Side-chain edits in a minibinder against ribonuclease VapC

The target was ribonuclease VapC from Spirochaetota.

Target sequence: MTVNLPDVNVLIALSWCNHIHHTRARRWFADHKNESFATCPITESGFVRLSMNPNVVGEAVTFENALSALKIYMGLPNHRFWPADGDYISVVKDLPVVGYRQTTGAYLLGLAIKNRGRLVTFDRKIEELTHGRKDLKQHIFLIGAEQV

Starting minibinder sequence: RRRRRRRLIVLAQLLLILVLFFEPRDPVDYFDKEIKKLSSSDDDDDDEFREFLRMFSSLDLSGMTDEARKIFEDIISQIEDILNQ

Here is the predicted structure of the unmutated complex.
């Protein structure tokens, strides 16, 4: 059974209506609500941090607001918690990382592989990390370009 | 008064996370258009916001964990407290 790990930007887009990808993220989640989704300490912490940045979300979101949003996600029937219990080196060992912007995404991809799930992202640079390898691409769901 | 409206909009967005899972209709067409409209308005009038809240009255929460249901009720209570100030 495949479990989806949305990255920080997908969680932000799902949550805050002024995000440029809000509609796409909401559509993705609605279409996949019969599948499980995971959070991990990295995506949880990043979600709280980025939610509190008014330049990103267009609102004055407090720490308490961000925690409330996270509690709601964790209370959904399809939510799972994934511990980030592998050290960085072990998790990314066989991933072909080139650029410094790929380093957190590489860990999240490695975590998704370990858990037999999928990293869900808007970021095509994460797909580029695979260098065309099918064994890696099966663990990524790229939310596509804007429709309509 | 604008800070108050922005607080209400943030709290309403928390409710819409719950809607992602529990609304059987298309939540993007039913709820998301309305919150976007409220978020973009400078209107001081609470009546639009109260009308939006009525949309949640038919939401079926029976599939939620007890914790999630309590969070929903707490957010509604926070919104009502602000509206009654």
């Amino acid at each position: 059974m495949t479990v989806n790990l949305p990255d920080v930007n997908v969680l932000i887009a799902l949550s805050w209506c002024n995000h440029i990808h809000h509609t796409r993220a909401r559509r993705w989640f609605a279409d996949h609500k019969n599948e499980s989704f995971a959070t991990c300490p990295i995506t949880e912490s990043g979600f709280v941090r980025l939610s509190m940045n008014p330049n990103v979300v267009g609102e004055a979101v407090t720490f308490e607001n961000a925690l409330s949003a996270l509690k709601i996600y964790m209370g959904l029937p399809n939510h799972r918690f994934w511990p980030a219990d592998g050290d960085y080196i072990s998790v990314v060992k066989d991933l072909p990382v080139v650029g410094y912007r790929q380093t957190t995404g590489a860990y999240l991809l490695g975590l998704a592989i370990k858990n037999r799930g999928r990293l869900v992202t808007f970021d095509r640079k994460i797909e580029e990390l695979t260098h065309g390898r099918k064994d890696l691409k099966q663990h990524i769901f790229l939310i596509g370009a804007e429709q309509v | 008064r604008r800070r108050r409206r922005r607080r209400l909009i943030v709290l309403a967005q928390l409710l819409l996370i719950l809607v992602l899972f529990f609304e059987p209709r298309d939540p993007v067409d039913y709820f998301d258009k309305e919150i976007k409209k409220l978020s973009s308005s400078d209107d001081d009038d609470d009546d639009e916001f109260r009308e939006f809240l009525r949309m949640f009255s038919s939401l079926d929460l029976s599939g939620m964990t007890d914790e999630a249901r309590k969070i929903f009720e707490d957010i509604i209570s926070q919104i009502e407290d602000i509206l009654n100030q």

Every structure and every change in binding described here was predicted by computation, and none was measured.

1. According to the predictions, L20N, in binder helix 1, appeared to compromise binding, and the starting design was kept. Asparagine still lay against target R26 and F29, but binder R6 and S39 lost their polar links to target E59. A polar amide was probably a poorer partner than leucine for an aromatic ring and the hydrocarbon stem of an arginine.

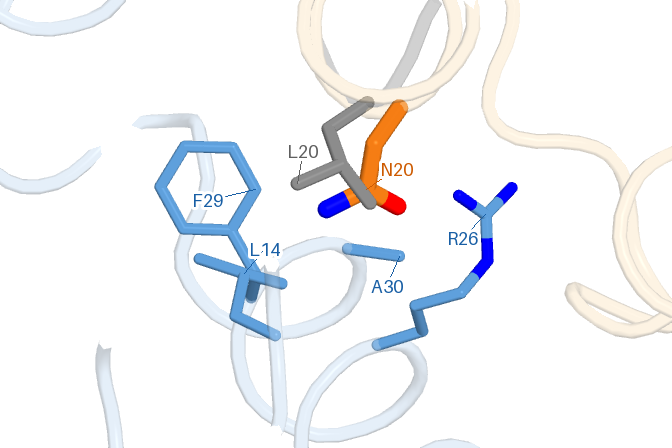
Binder edit L20N, with the old side chain in gray, the new one in orange and target L14, R26, F29 and A30 in blue. Here and below, any dashes link polar atoms that lie close in one sampled model; a bond that most other predictions lack is treated as absent in the text.

2. The variant carrying L14A, L20M and T65S was predicted to bind far less strongly and was discarded. In helix 1, binder L14 had rested on target W16 and A69, whereas alanine only grazed target I72. Binder M20 kept the leucine's partners and added target L14, while loop residue 65 lost a faint contact with target G75. The shrinking of binder residue 14 was a plausible cause, although no edit was tested alone.

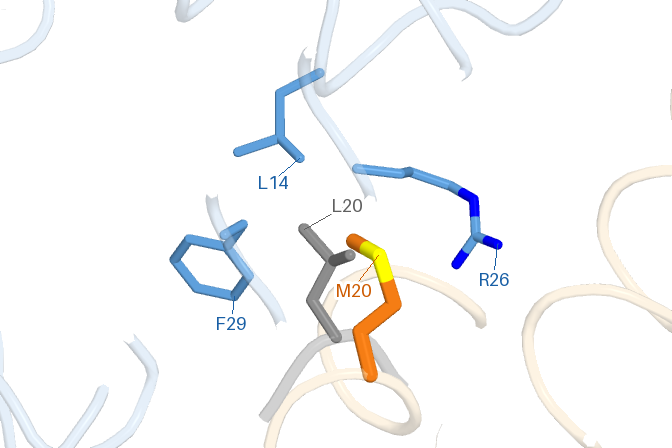
Binder edit L20M beside target L14, R26 and F29.

3. Predicted binding after R25N, in a binder loop, was reduced, so the starting design stood. Neither side chain made lasting contact with the target. Elsewhere, binder L14 gained target S68 and I72, while binder R6 lost its salt bridge to target E59 and binder V10 left target E59 and V61. The contacts did not reveal how the loop edit produced these shifts.

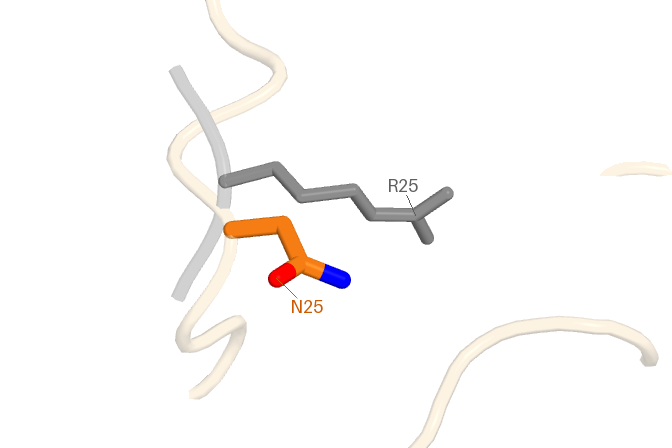
Binder edit R25N, with no target residue near enough to be drawn.

4. G63W left the binder's modelled hold on the target looser than that of the best design so far, and was not retained. The loop glycine had only brushed target P77, whereas tryptophan settled against target L76 and P77. These added contacts did not explain the decline. The loop may have needed backbone angles that glycine adopts more easily than other residues.

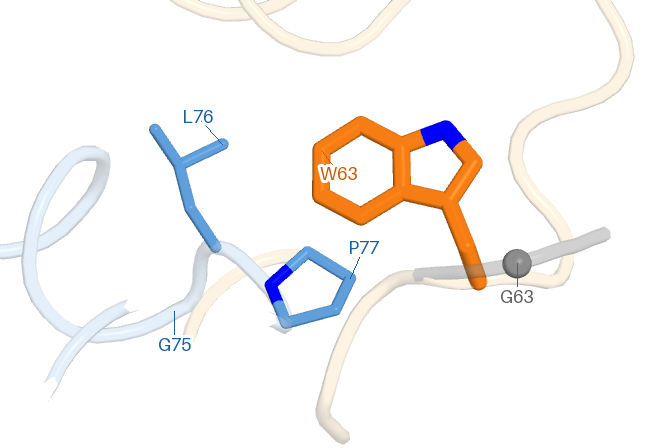
Binder edit G63W near target G75, L76 and P77.

5. In the computation, R6Y, D32Y and A68H together appeared to weaken binding, and they were dropped. Binder R6 in helix 1 and D32 in helix 2 had formed salt bridges with target E59 and R26, respectively. Binder Y6 instead met target A60, and binder Y32 met target C17, H22 and R26. In helix 4, binder H68 kept target G75, added target I72 and L76, and hydrogen-bonded to the I72 backbone. The new packing may not have repaid the lost charge pairs.

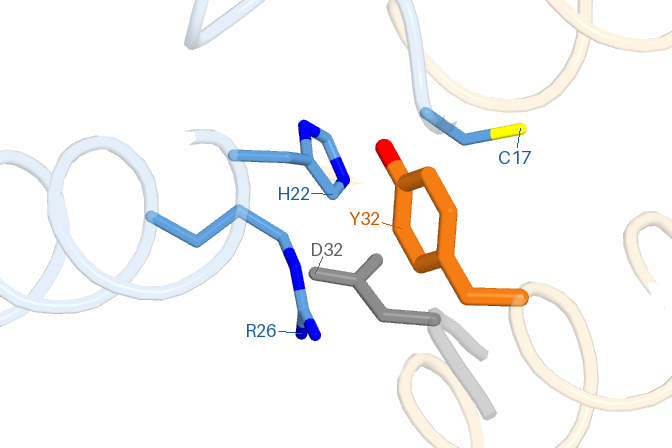
Binder edit D32Y beside target C17, H22 and R26.

6. The S39A variant was expected to bind less strongly and was set aside. The serine, in binder helix 2, had hydrogen-bonded to target loop residues N18 and E59, while alanine made no persistent contact. Because the edit removed only a hydroxyl group, the result suggested that this polar part of the target favored a hydrogen-bonding partner.

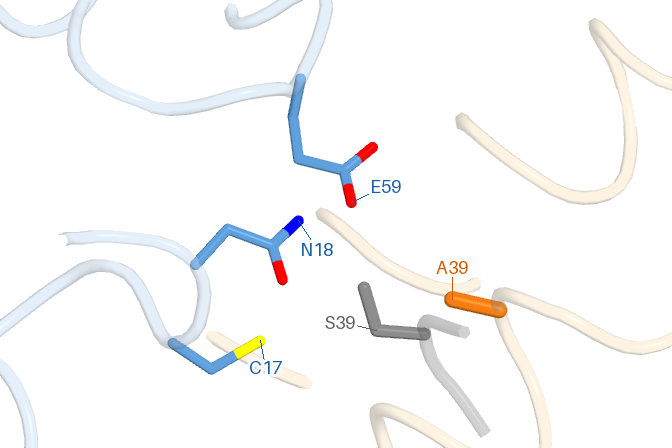
Binder edit S39A near target C17, N18 and E59.

7. Computed binding after V10I, L14M and T65Y was greatly reduced, and the starting design remained. Binder V10 had sat against target E59, V61 and N65, binder L14 against target W16 and A69, and binder T65 at the fringe of target G75. The variant could not be placed reliably on the target, so its contacts were unknown. Both helix 1 edits preserved hydrophobicity, which hinted that shape mattered, but the bulky loop tyrosine could equally have been responsible.

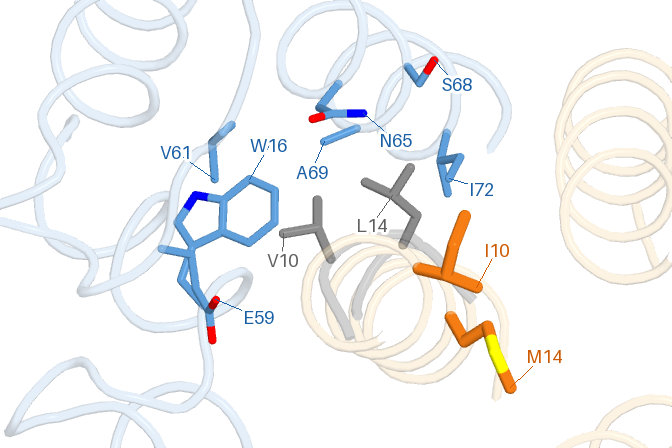
Binder edits V10I and L14M, laid onto the earlier design's pose, near target W16, E59, V61, N65 and A69.

8. L18K left the predicted hold on the target far looser and was rejected. The leucine, in binder helix 1, had packed against target I72, whereas lysine merely skimmed target I72 and L76. Binder L16 also lost its backbone hydrogen bond to target R26, and binder F21 lost target P77. A charged amine, which is costly to remove from water, was presumably ill suited to this hydrophobic patch.

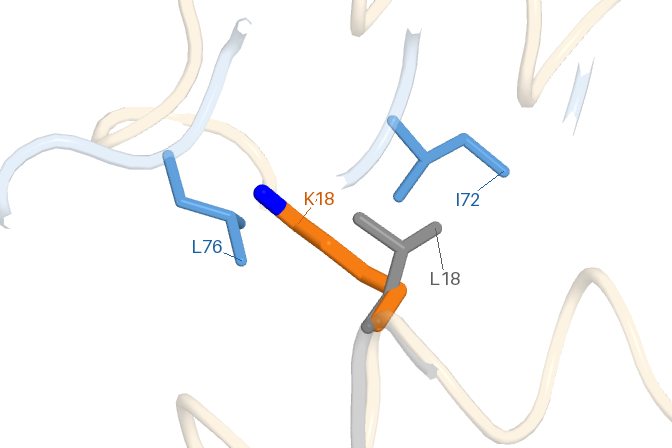
Binder edit L18K beside target I72 and L76.

9. As modelled, I17F appeared to compromise binding severely, and it was not kept. The isoleucine, in binder helix 1, had fitted among target A69, I72 and Y73. Phenylalanine gave up target A69 and reached target L14 and S15, while binder L16, L20 and F21 lost contacts with target R26, F29 and P77, respectively. The ring was probably too large for the site and unsettled the neighboring part of the helix.

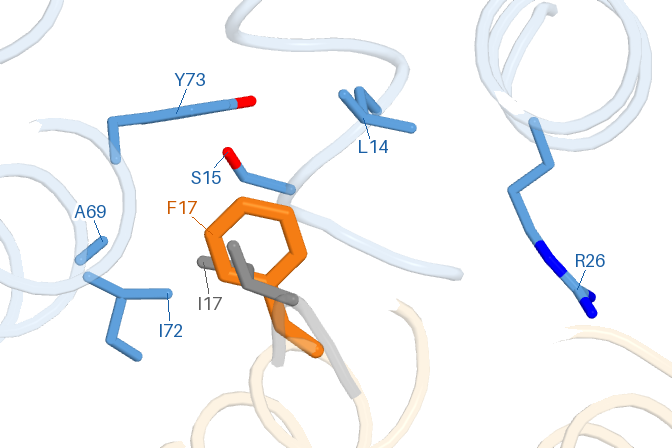
Binder edit I17F among target L14, S15, A69, I72 and Y73.

10. The L18I variant was predicted to bind more strongly and became the best design so far. Isoleucine lay against target I72, as leucine had. Binder I71 gained target S68, and binder S39 lost its hydrogen bond to target E59. These small changes did not fully explain the gain. Taken with L18K, the result suggested that the position needed a hydrophobic side chain, and that branching nearer the backbone gave a better fit.

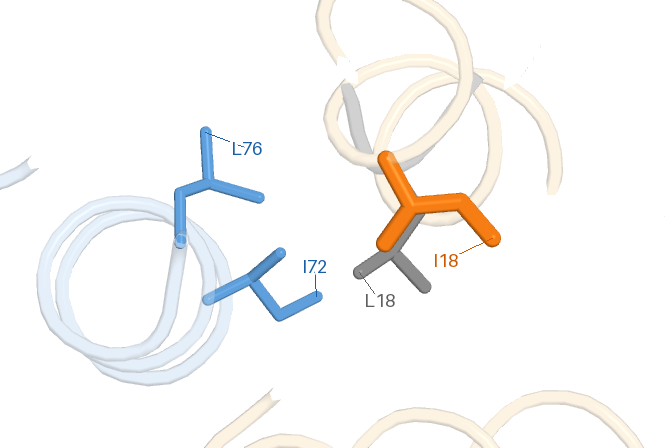
Binder edit L18I beside target I72 and L76.

11. Predicted binding after R6Y, I17F and D32S was far below that of the L18I design, which was retained. Binder Y6 and S32 only grazed the target, forfeiting the salt bridges to target E59 and R26, although binder D29 now paired with that arginine. Binder F17 kept the isoleucine's partners and added target L14 and S15, but the backbone hydrogen bond from binder L16 to target R26 again disappeared. I17F had been very damaging alone and was a likely contributor, while the share of the other edits remained unresolved.

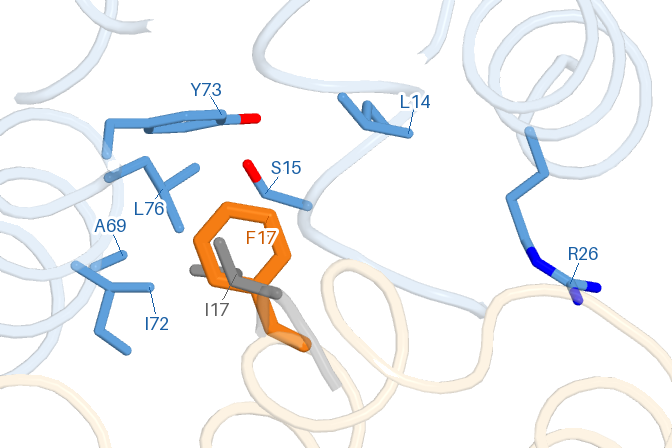
Binder edit I17F among target L14, S15, A69, I72, Y73 and L76.

12. L11K, E23Y and D32G left the computed hold looser than that of the best design so far, and were discarded. Binder residue 11, in helix 1, lost a marginal contact with target N65. Binder loop residue 23 kept its hydrogen bond to target K33, which used the binder's backbone. Binder G32 could not form the salt bridge to target R26, and binder R6 lost its own to target E59. Lost charge pairing and glycine's tendency to destabilize helices were both possible causes.

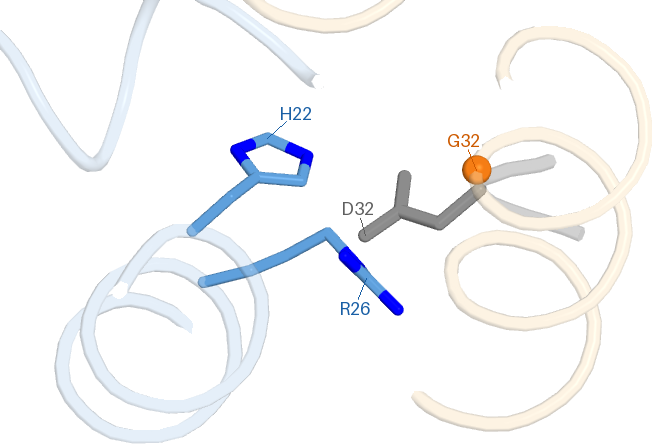
Binder edit D32G near target H22 and R26.

13. According to the predictions, L20N, now made in the L18I design, appeared to compromise binding severely, and it was rejected. The leucine had contacted target L14, R26 and F29, of which asparagine kept only R26. Binder F21 gained packing, but binder L16 and E23 lost their backbone hydrogen bonds to the target, and binder D26 lost its salt bridge to target R27. A decline in both backgrounds supported a preference for nonpolar side chains here.

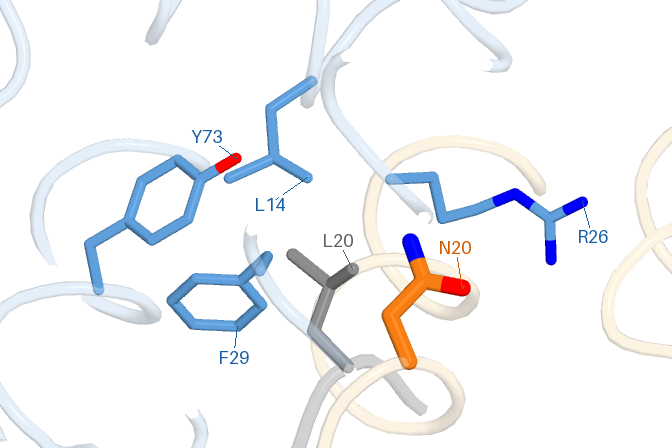
Binder edit L20N among target L14, R26, F29 and Y73.

14. The variant with L20A, F22Y and E67D was expected to bind about as strongly as the best design so far and did not replace it. Binder A20 still met target R26 and F29, though not target L14, and binder Y22 rested on target P77 as phenylalanine had. In helix 4, binder residue 67 lost a faint contact with target K71. Unless the other edits compensated, position 20 tolerated a small side chain, implying that asparagine's drawback had been its polarity.

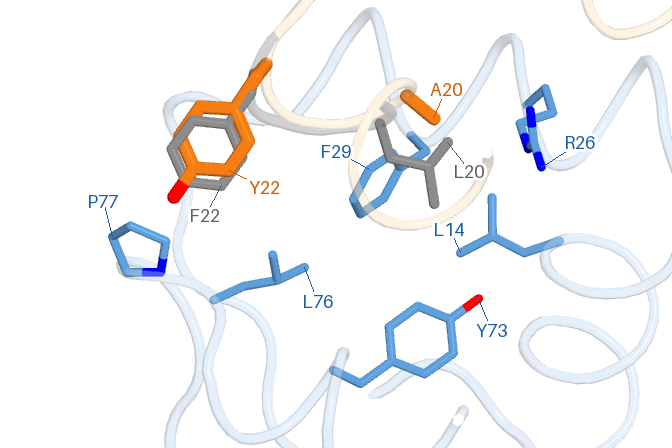
Binder edits L20A and F22Y near target L14, R26, F29 and P77.

15. Modelled binding after E34K, in binder helix 2, was reduced, and the L18I design stood. Neither residue engaged the target steadily, so direct contacts offered no explanation. Binder D32 gained a hydrogen bond to target H22, while binder R6 lost its salt bridge to target E59. The charge reversal may have made helix 2 less attractive to target R26 and R27.

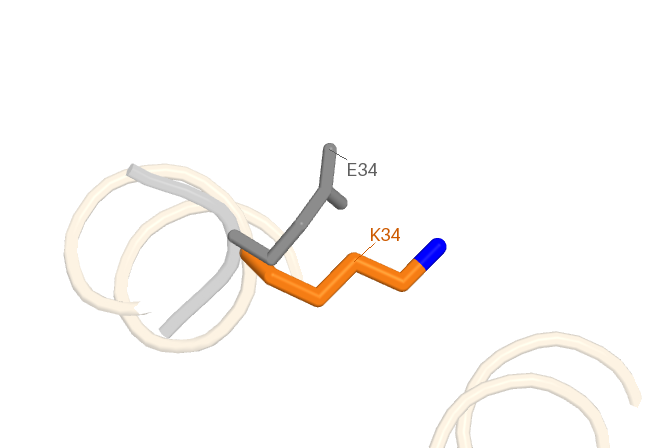
Binder edit E34K, with no target residue near enough to be drawn.

16. V19A, L61Q and A68I left the predicted hold tighter than that of the best design so far, and all were carried forward. Binder residue 19, in helix 1, lost a glancing contact with target R26, and binder loop residue 61 had no lasting contact before or after. In helix 4, binder I68 kept alanine's contact with target G75 and extended to target I72. Binder F21 also took over from E23 the backbone hydrogen bond to target K33. Fuller hydrophobic cover of target I72 was a plausible reason for the gain, but no edit was isolated.

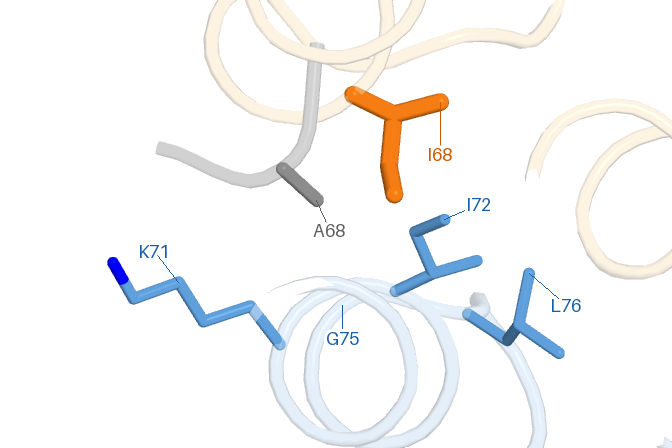
Binder edit A68I beside target K71, I72, G75 and L76.

The best design overall carried L18I, V19A, L61Q and A68I. It was predicted to bind far better than the starting design, and its interface was modelled with confidence.

Final minibinder sequence: RRRRRRRLIVLAQLLLIIALFFEPRDPVDYFDKEIKKLSSSDDDDDDEFREFLRMFSSLDQSGMTDEIRKIFEDIISQIEDILNQ

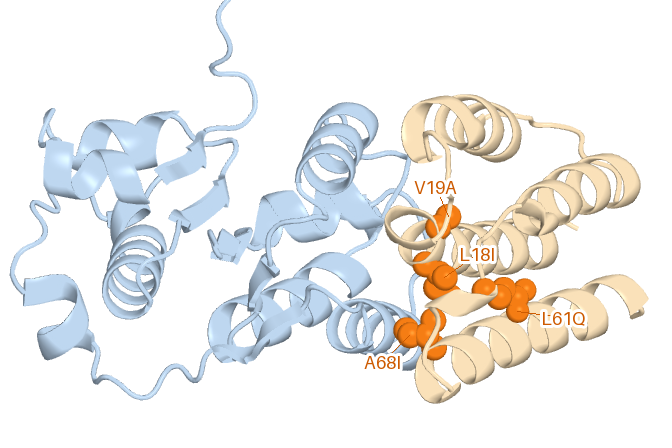
The final complex, with the target in pale blue, the binder in pale orange and the side chains that differ from the start as orange spheres.

The predictions favored a closely fitted hydrophobic face on binder helix 1. Binder L14 lay on target W16 and A69, binder I17 among target A69, I72 and Y73, and binder I18 on target I72, with isoleucine the best residue tried at both 17 and 18. Binder position 20 suited a nonpolar side chain against target R26 and F29, and the aromatic binder residues 21 and 22 covered target P77. From helix 4, binder I68 and I71 added aliphatic packing around target I72.

Around this core, the favored designs kept complementary polar partners: binder R6 for target E59, binder D26 and D32 for target R27 and R26, and the hydroxyl of binder S39 for target N18. The predictions argued against an aromatic ring at binder position 17, a positive charge at 18, an amide at 20 and tryptophan at 63. They also disfavored replacing binder R6, L14 or D32, although that evidence came only from combined edits. Added contacts did not ensure better predicted binding, and even binder R25 and E34, which had no steady partner on the target, could not be changed freely.